A nanobody against a cellulose binding domain

A site built mainly from beta strands poses a problem of fit and of mixed chemistry. On this cellulose binding domain-containing protein from an uncultured Senegalimassilia species, aromatic rings and isoleucines lie among charged side chains and exposed backbone groups. A binder has to cover the nonpolar surfaces without stranding polar groups that would otherwise bond to water.

The target sequence is: MADQWEAGDQKFFRYVITVTNKGDSAVTSWNVRLPLSGTVIISYSWNATVSVDGTELTLDSVSYNGALAPQATAQDIGFILSGNALPNSGPITS

The starting nanobody is: QVQLQESGGGLVQAGGSLRLSCATSTHLSNIAIMAWFRQAPGKEREFVAVLGIQNGNTDYANSVKNRFTISRDNAKNTVYLQMNSLKPEDTAVYYCAAYLKADIRSGNFKNPNWGQGTQVTVSS

Here is the predicted structure of the unmutated complex.
Amino acid sequence: MADQWEAGDQKFFRYVITVTNKGDSAVTSWNVRLPLSGTVIISYSWNATVSVDGTELTLDSVSYNGALAPQATAQDIGFILSGNALPNSGPITS
Amino acid sequence: QVQLQESGGGLVQAGGSLRLSCATSTHLSNIAIMAWFRQAPGKEREFVAVLGIQNGNTDYANSVKNRFTISRDNAKNTVYLQMNSLKPEDTAVYYCAAYLKADIRSGNFKNPNWGQGTQVTVSS
């Protein structure tokens, strides 16, 4: 779920997600790619390194939350997108 | 409470330049997003520029692209707006705004910290 606010014609979107290891083996890092439509920049993120390559956001784990046992969840991963066009359905399909 | 103080405004001829400063009462590492807005008499406040403090990413209103540059000096806890090729239409009170990391993280982002504003007047 994204929160949204505006200042003038500038729009901001706040996303908070979780990442769960659904596999049978422990991992030491994770990577999530999310579809993106529209033109935005990343103005802030926490608990992940977030990048944009035009059509996709890539979220990479950080040193303290990349190790996940099977069924373990990294919590409170978030980022702010800034732009003057709305992302289509957001980077996280609900 | 974070206090923001703008300075550097004044009267300038069209085509001229000014640099606005926004001094913060907190270390910039506590701030997620800094932005500049402006408001001309009888108009609504409009967006000018945004800076992601953590990553340095910037964006600008179309009306000021390639003329204005947002930047920062971490040692001075200050954010700047360099305004070049000024036009009479740029005449306004300029405000800086800070969105704190703690407020962004907790979902309390609707009320950023505002400065009191600095007047910029561009004569033809």

Residues are numbered sequentially along each chain, not by an antibody scheme. Every structure and every gain or loss in binding described here comes from computation, with no experiment behind it. A script chooses the changes, and each variant is made from and compared with the best design so far, initially the starting nanobody.

The first variant changes N to M at position 55 and R to I at position 105, and comes out far behind in the prediction. The binder's N55, in CDR2, hydrogen-bonds to the backbone of target I42. Its R105, in CDR3, forms a salt bridge with target D76, lies against target W46 and bonds through its backbone to target R14. The nonpolar replacements cannot reproduce the polar side-chain interactions, and no reliable binding arrangement emerges.

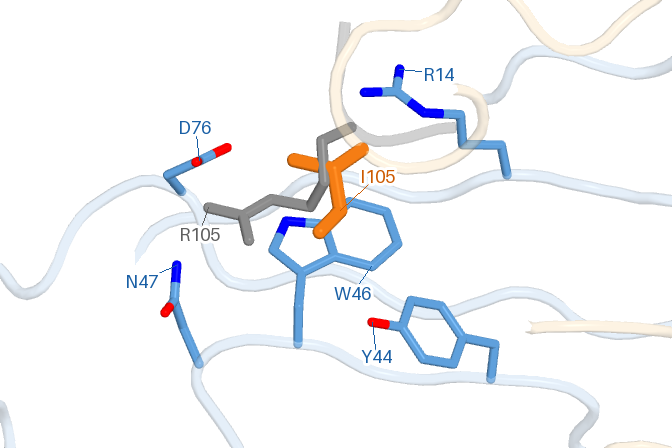
R to I at position 105, with the old side chain in gray, the new one in orange, and target R14, W46 and D76 among the residues in blue. Here and below, any dashes link polar atoms that lie close in one sampled model; the text follows the consensus of the predictions, so the two can differ.

Changing G to Y at position 52 and R to D at position 105 puts the design far behind. The binder's G52, in CDR2, only grazes target S43, and tyrosine needs much more room. Aspartate would bring a negative charge toward target D76. Crowding and repulsion are both plausible, though the model cannot place this variant well enough to show either.

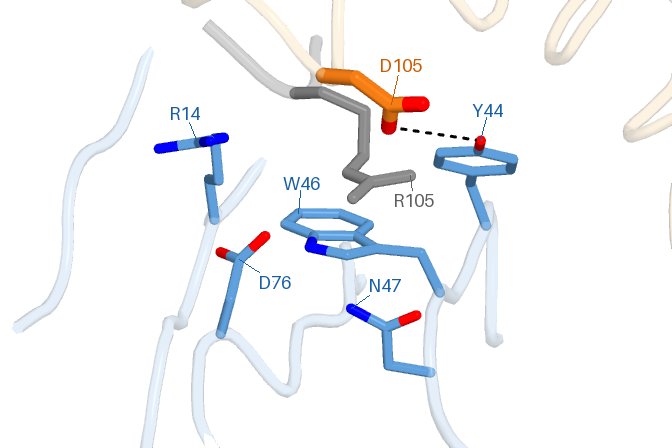
R to D at position 105, near target R14, W46 and D76.

With G to Q at position 52 and R to W at position 105, the variant falls far behind and has no dependable pose. Tryptophan could in principle stack on target W46, but it cannot replace arginine's charge pairing with target D76. The added bulk at binder position 52 may also contribute.

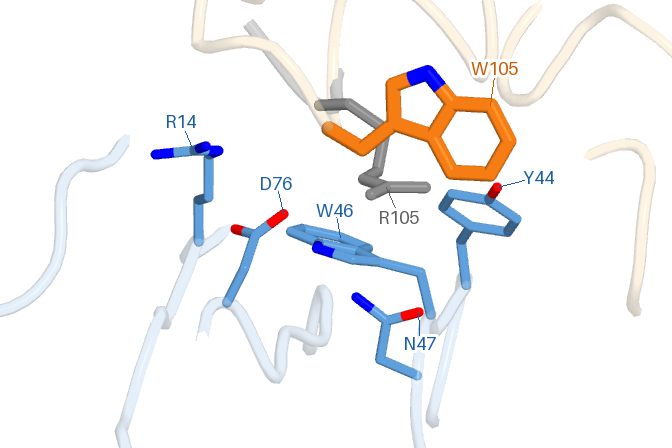
R to W at position 105, beside target Y44, W46 and D76.

A variant carrying A to L at position 32 and F to E at position 109 comes out far behind. The binder's A32, in CDR1, rests against target Y44, while its F109, in CDR3, covers target D3, W5 and R14. Leucine enlarges a small contact residue and glutamate puts a charge in place of a ring. Either might explain why the modelled complex becomes uncertain.

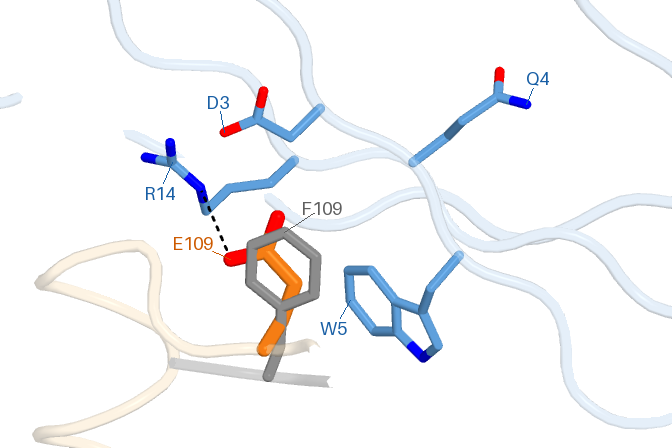
F to E at position 109, with target D3, W5 and R14.

The changes I to L at position 33 and Y to N at position 99 leave the design far behind in the prediction. Binder I33 touches target S43 and I80, and binder Y99 meets target W5. Leucine keeps the nonpolar character but branches differently, and asparagine gives up the ring. A poorer fit is a reasonable inference, with no trustworthy structure to confirm it.

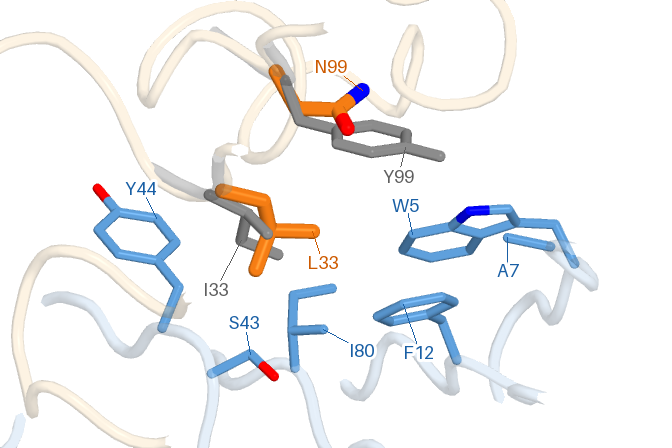
I to L at position 33 and Y to N at position 99, among target W5, F12, S43 and I80.

Next come A to F at position 32 and Y to F at position 99, which together land far behind, without a settled pose. Phenylalanine may be too large for alanine's place beside target Y44. At binder position 99 the ring that meets target W5 survives and only the hydroxyl goes, but the paired change hides what that costs.

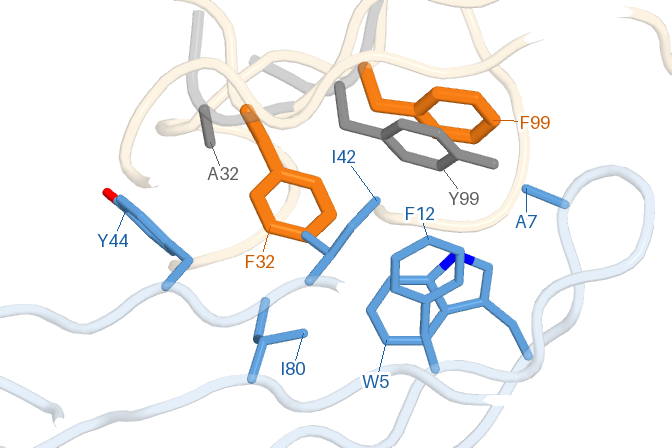
A to F at position 32 and Y to F at position 99, with target W5, F12 and Y44.

The prediction places Q to D at position 54, combined with N to F at position 57, far behind. Binder Q54 lies along target Y44 and hydrogen-bonds to both the side chain and backbone of target S45, while binder N57 bonds to the backbone of target I42. Neither new side chain can donate a hydrogen bond, which may be why no convincing complex is found.

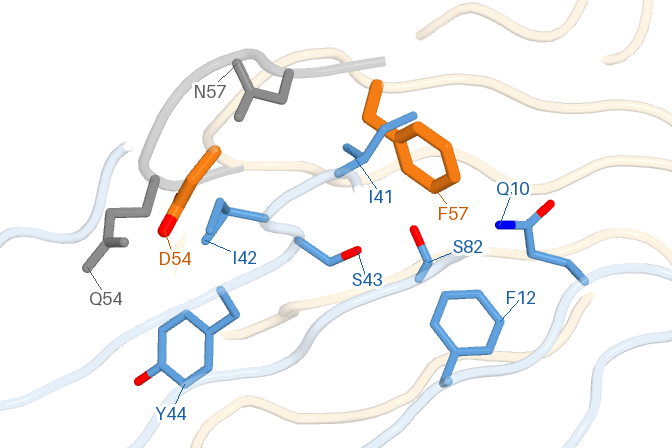
Q to D at position 54 and N to F at position 57, near target I41, I42, S43 and Y44.

Pairing R to I at position 105 with F to S at position 109 sends the design far behind. CDR3 gives up both the charge that pairs with target D76 and the ring that covers target W5 and R14. The nanobody's placement becomes unclear, and the two losses cannot be weighed separately.

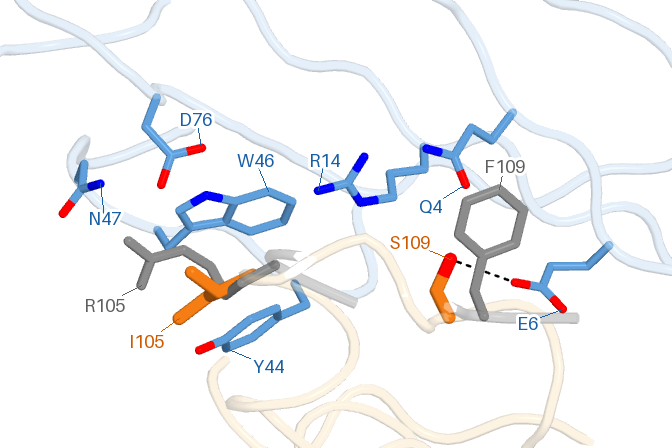
R to I at position 105 and F to S at position 109, with target R14, W46 and D76.

The variant with N to H at position 55 and Y to R at position 99 comes out far behind. Histidine can form hydrogen bonds, but perhaps not with the geometry that asparagine offers the backbone of target I42. Arginine replaces the ring beside target W5 with a flexible, charged chain. The new contacts cannot be modelled with confidence.

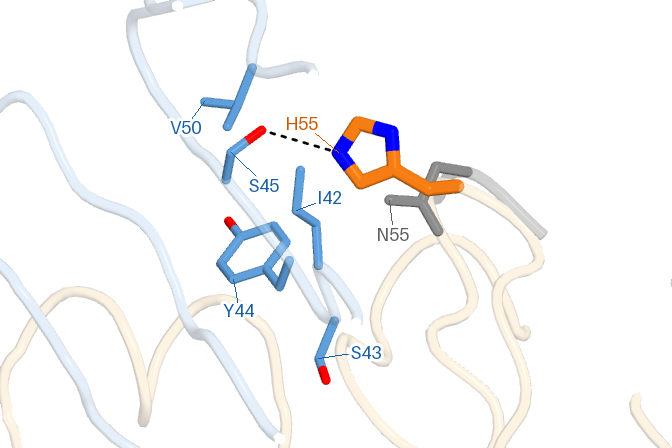
N to H at position 55, alongside target I42, S43, Y44 and S45.

When A to Y at position 32 accompanies G to L at position 52, the result is far behind. Two very small binder residues, next to target Y44 and S43 respectively, become bulky at once. They may hold the surfaces apart, although no reliable pose shows this.

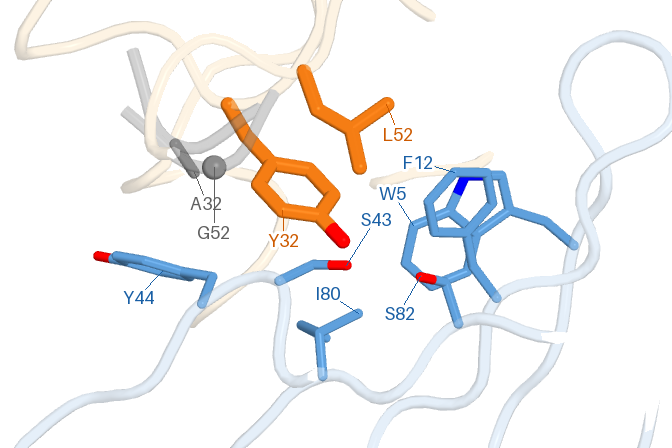
A to Y at position 32 and G to L at position 52, near target F12, S43, Y44 and I80.

Changing G to T at position 52 and Y to F at position 99 also leaves the design far behind, its orientation unresolved. Threonine adds a branched side chain near target S43 and restricts the binder's backbone, while phenylalanine removes a hydroxyl near target W5. Even this chemically modest pair is poorly tolerated in the prediction.

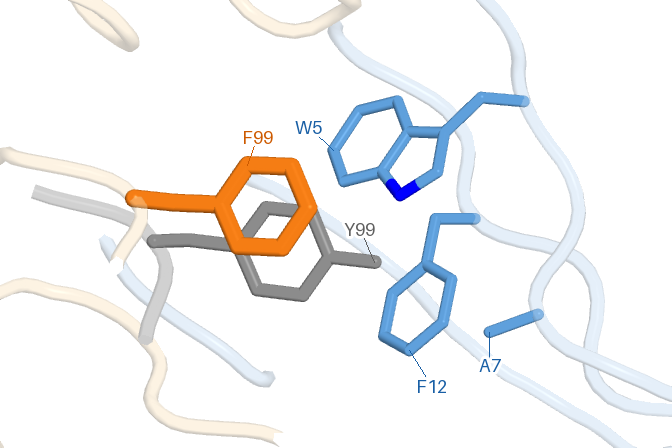
Y to F at position 99, with target W5, A7 and F12.

With G to Q at position 52 and F to D at position 109, the variant comes out behind. Where glycine only brushes target S43, glutamine hydrogen-bonds to target Q10, S43 and S82 and rests against F12. Aspartate still touches target W5 and R14, but sits close to the like charge of target D3. The nanobody shifts: its F47 and V50 gain contacts around target A7, while its F37 leaves A7 and its I33 leaves target S43 and I80. A side chain can therefore fit at position 52, but here the new bonds apparently do not repay the repulsion and lost packing.

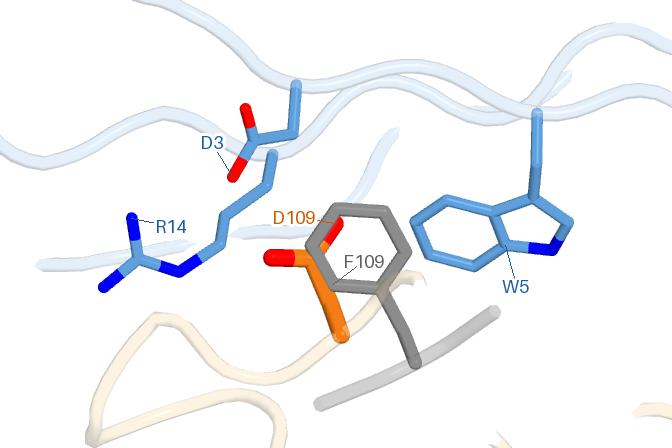
F to D at position 109, beside target D3, W5 and R14.

The variant with I to V at position 53 and T to F at position 58 comes out ahead in the prediction. Before and after, these CDR2 positions make only glancing contact with target S43 and I41 respectively. Elsewhere, binder Q54 loses its hydrogen bond to the side chain of target S45. The contacts do not explain the gain, and neither change can be credited alone. Both are carried forward in the best design so far.

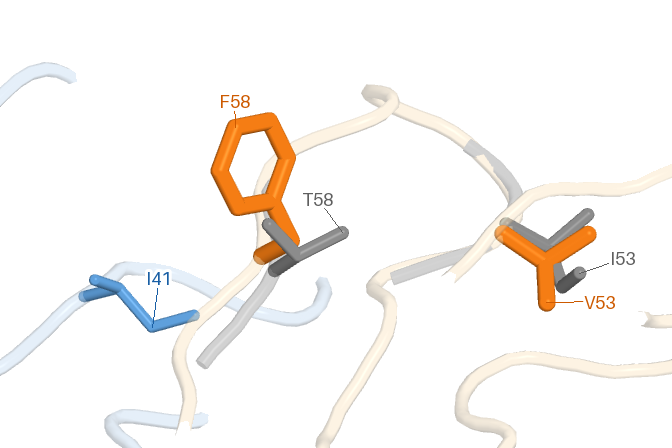
I to V at position 53 and T to F at position 58, with target I41.

Changing N to L at position 108 and N to Y at position 111 leaves the prediction about level. Neither CDR3 position keeps a lasting contact with the target, with old or new side chain. Binder F37 loses its contact with target G8, and binder Q54 its bond to the backbone of target S45, at no evident net cost. The changes are not kept.

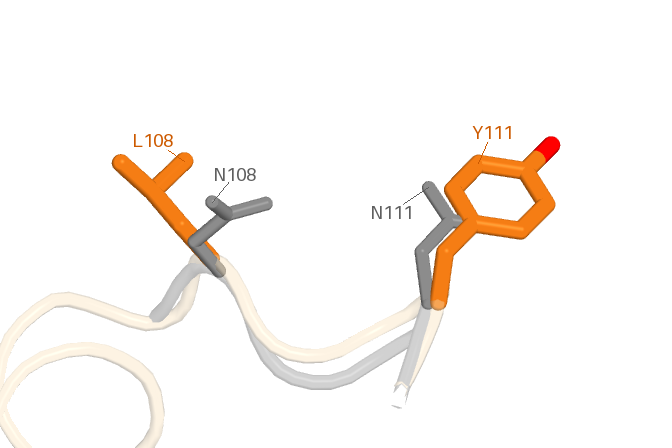
N to L at position 108 and N to Y at position 111, with no target residue near enough to draw.

The combination of Y to Q at position 99 and F to Y at position 109 falls far behind. In the best design so far, binder Y99 hydrogen-bonds to target W5 and lies against both W5 and F12. Glutamine is polar but lacks that aromatic face, and tyrosine adds a hydroxyl to the ring covering target D3, W5 and R14. Either could account for the absence of a credible pose.

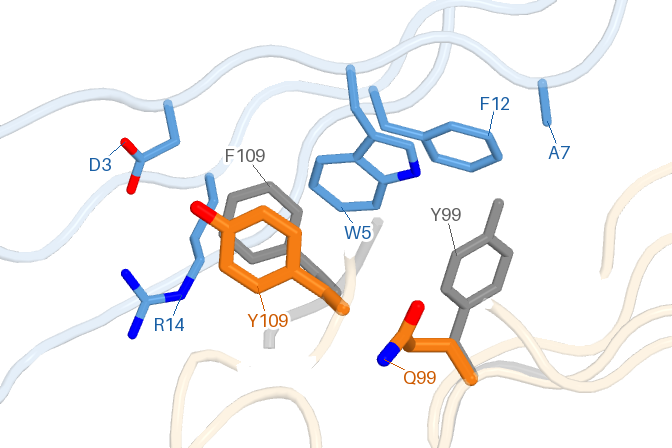
Y to Q at position 99 and F to Y at position 109, laid onto the earlier design's pose, with target D3, W5, F12 and R14.

A variant carrying G to T at position 107 and N to Y at position 111 comes out ahead. Binder G107 skims target R14, whereas threonine makes no persistent contact, and position 111 has none either way. Binder Q54 loses its bond to the backbone of target S45, and binder I104 its contact with target W5. None of this explains the gain, though an effect on the shape of CDR3 is conceivable. Both changes join the best design so far.

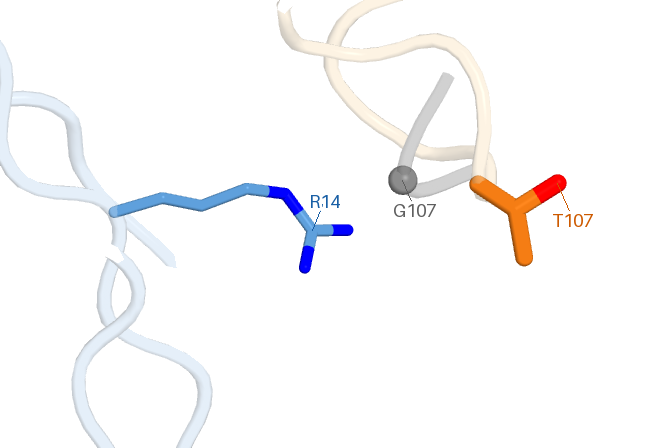
G to T at position 107, with target R14.

Changing G to L at position 52 and F to A at position 58 puts the design far behind in the prediction. The old residues only lightly touch target S43 and I41 respectively, and the new ones cannot be reliably placed. Leucine may crowd the interface or distort CDR2, and losing the ring at position 58 may matter too.

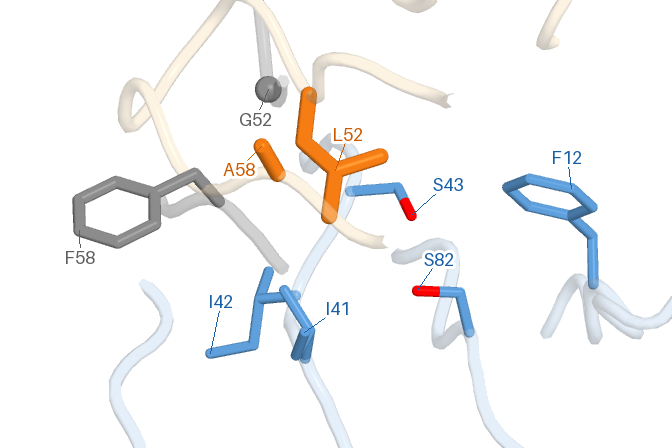
G to L at position 52 and F to A at position 58, near target F12, I41, S43 and S82.

The best design overall carries I to V at position 53, T to F at position 58, G to T at position 107 and N to Y at position 111. It comes out ahead of the starting nanobody in predicted binding, and its interface is modelled with moderate confidence.

Its sequence is: QVQLQESGGGLVQAGGSLRLSCATSTHLSNIAIMAWFRQAPGKEREFVAVLGVQNGNFDYANSVKNRFTISRDNAKNTVYLQMNSLKPEDTAVYYCAAYLKADIRSTNFKYPNWGQGTQVTVSS

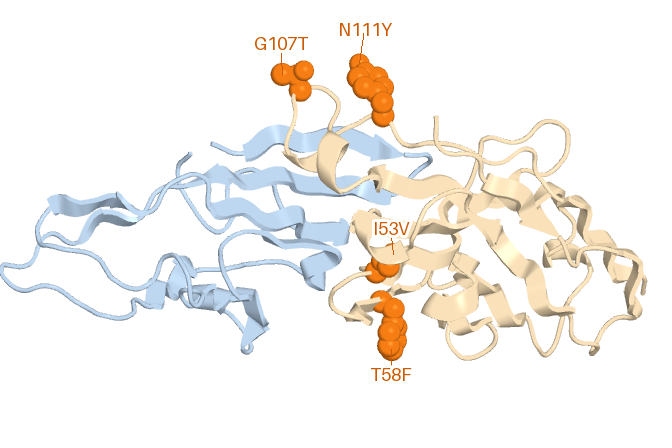
The whole final complex, with the target in pale blue, the binder in pale orange and the side chains that differ from the start as orange spheres.

The predictions favor a binder that covers the target's aromatic residues and supplies polar partners around them. In CDR3, this means tyrosine at 99 against target W5 and F12, phenylalanine at 109 over target W5 and R14, a nonpolar I104 among target Y44, W46 and I80, and arginine at 105 for target W46 and D76. In CDR1, a small A32 and a branched I33 meet target Y44. In CDR2, the amides of N55 and N57 bond to the backbone of target I42, while framework F37 and F47 cover the target from A7 to Q10.

Because all changes come in pairs, preferences at single positions remain inferences. Still, every variant that replaces binder G52, Y99, R105 or F109, or enlarges A32, comes out behind, as do those that alter the CDR2 amides. The predictions favor keeping these residues, avoiding negative charge near target D3 and D76, and seeking gains at loop positions such as 53, 58, 107 and 111, which have little or no direct contact with the target.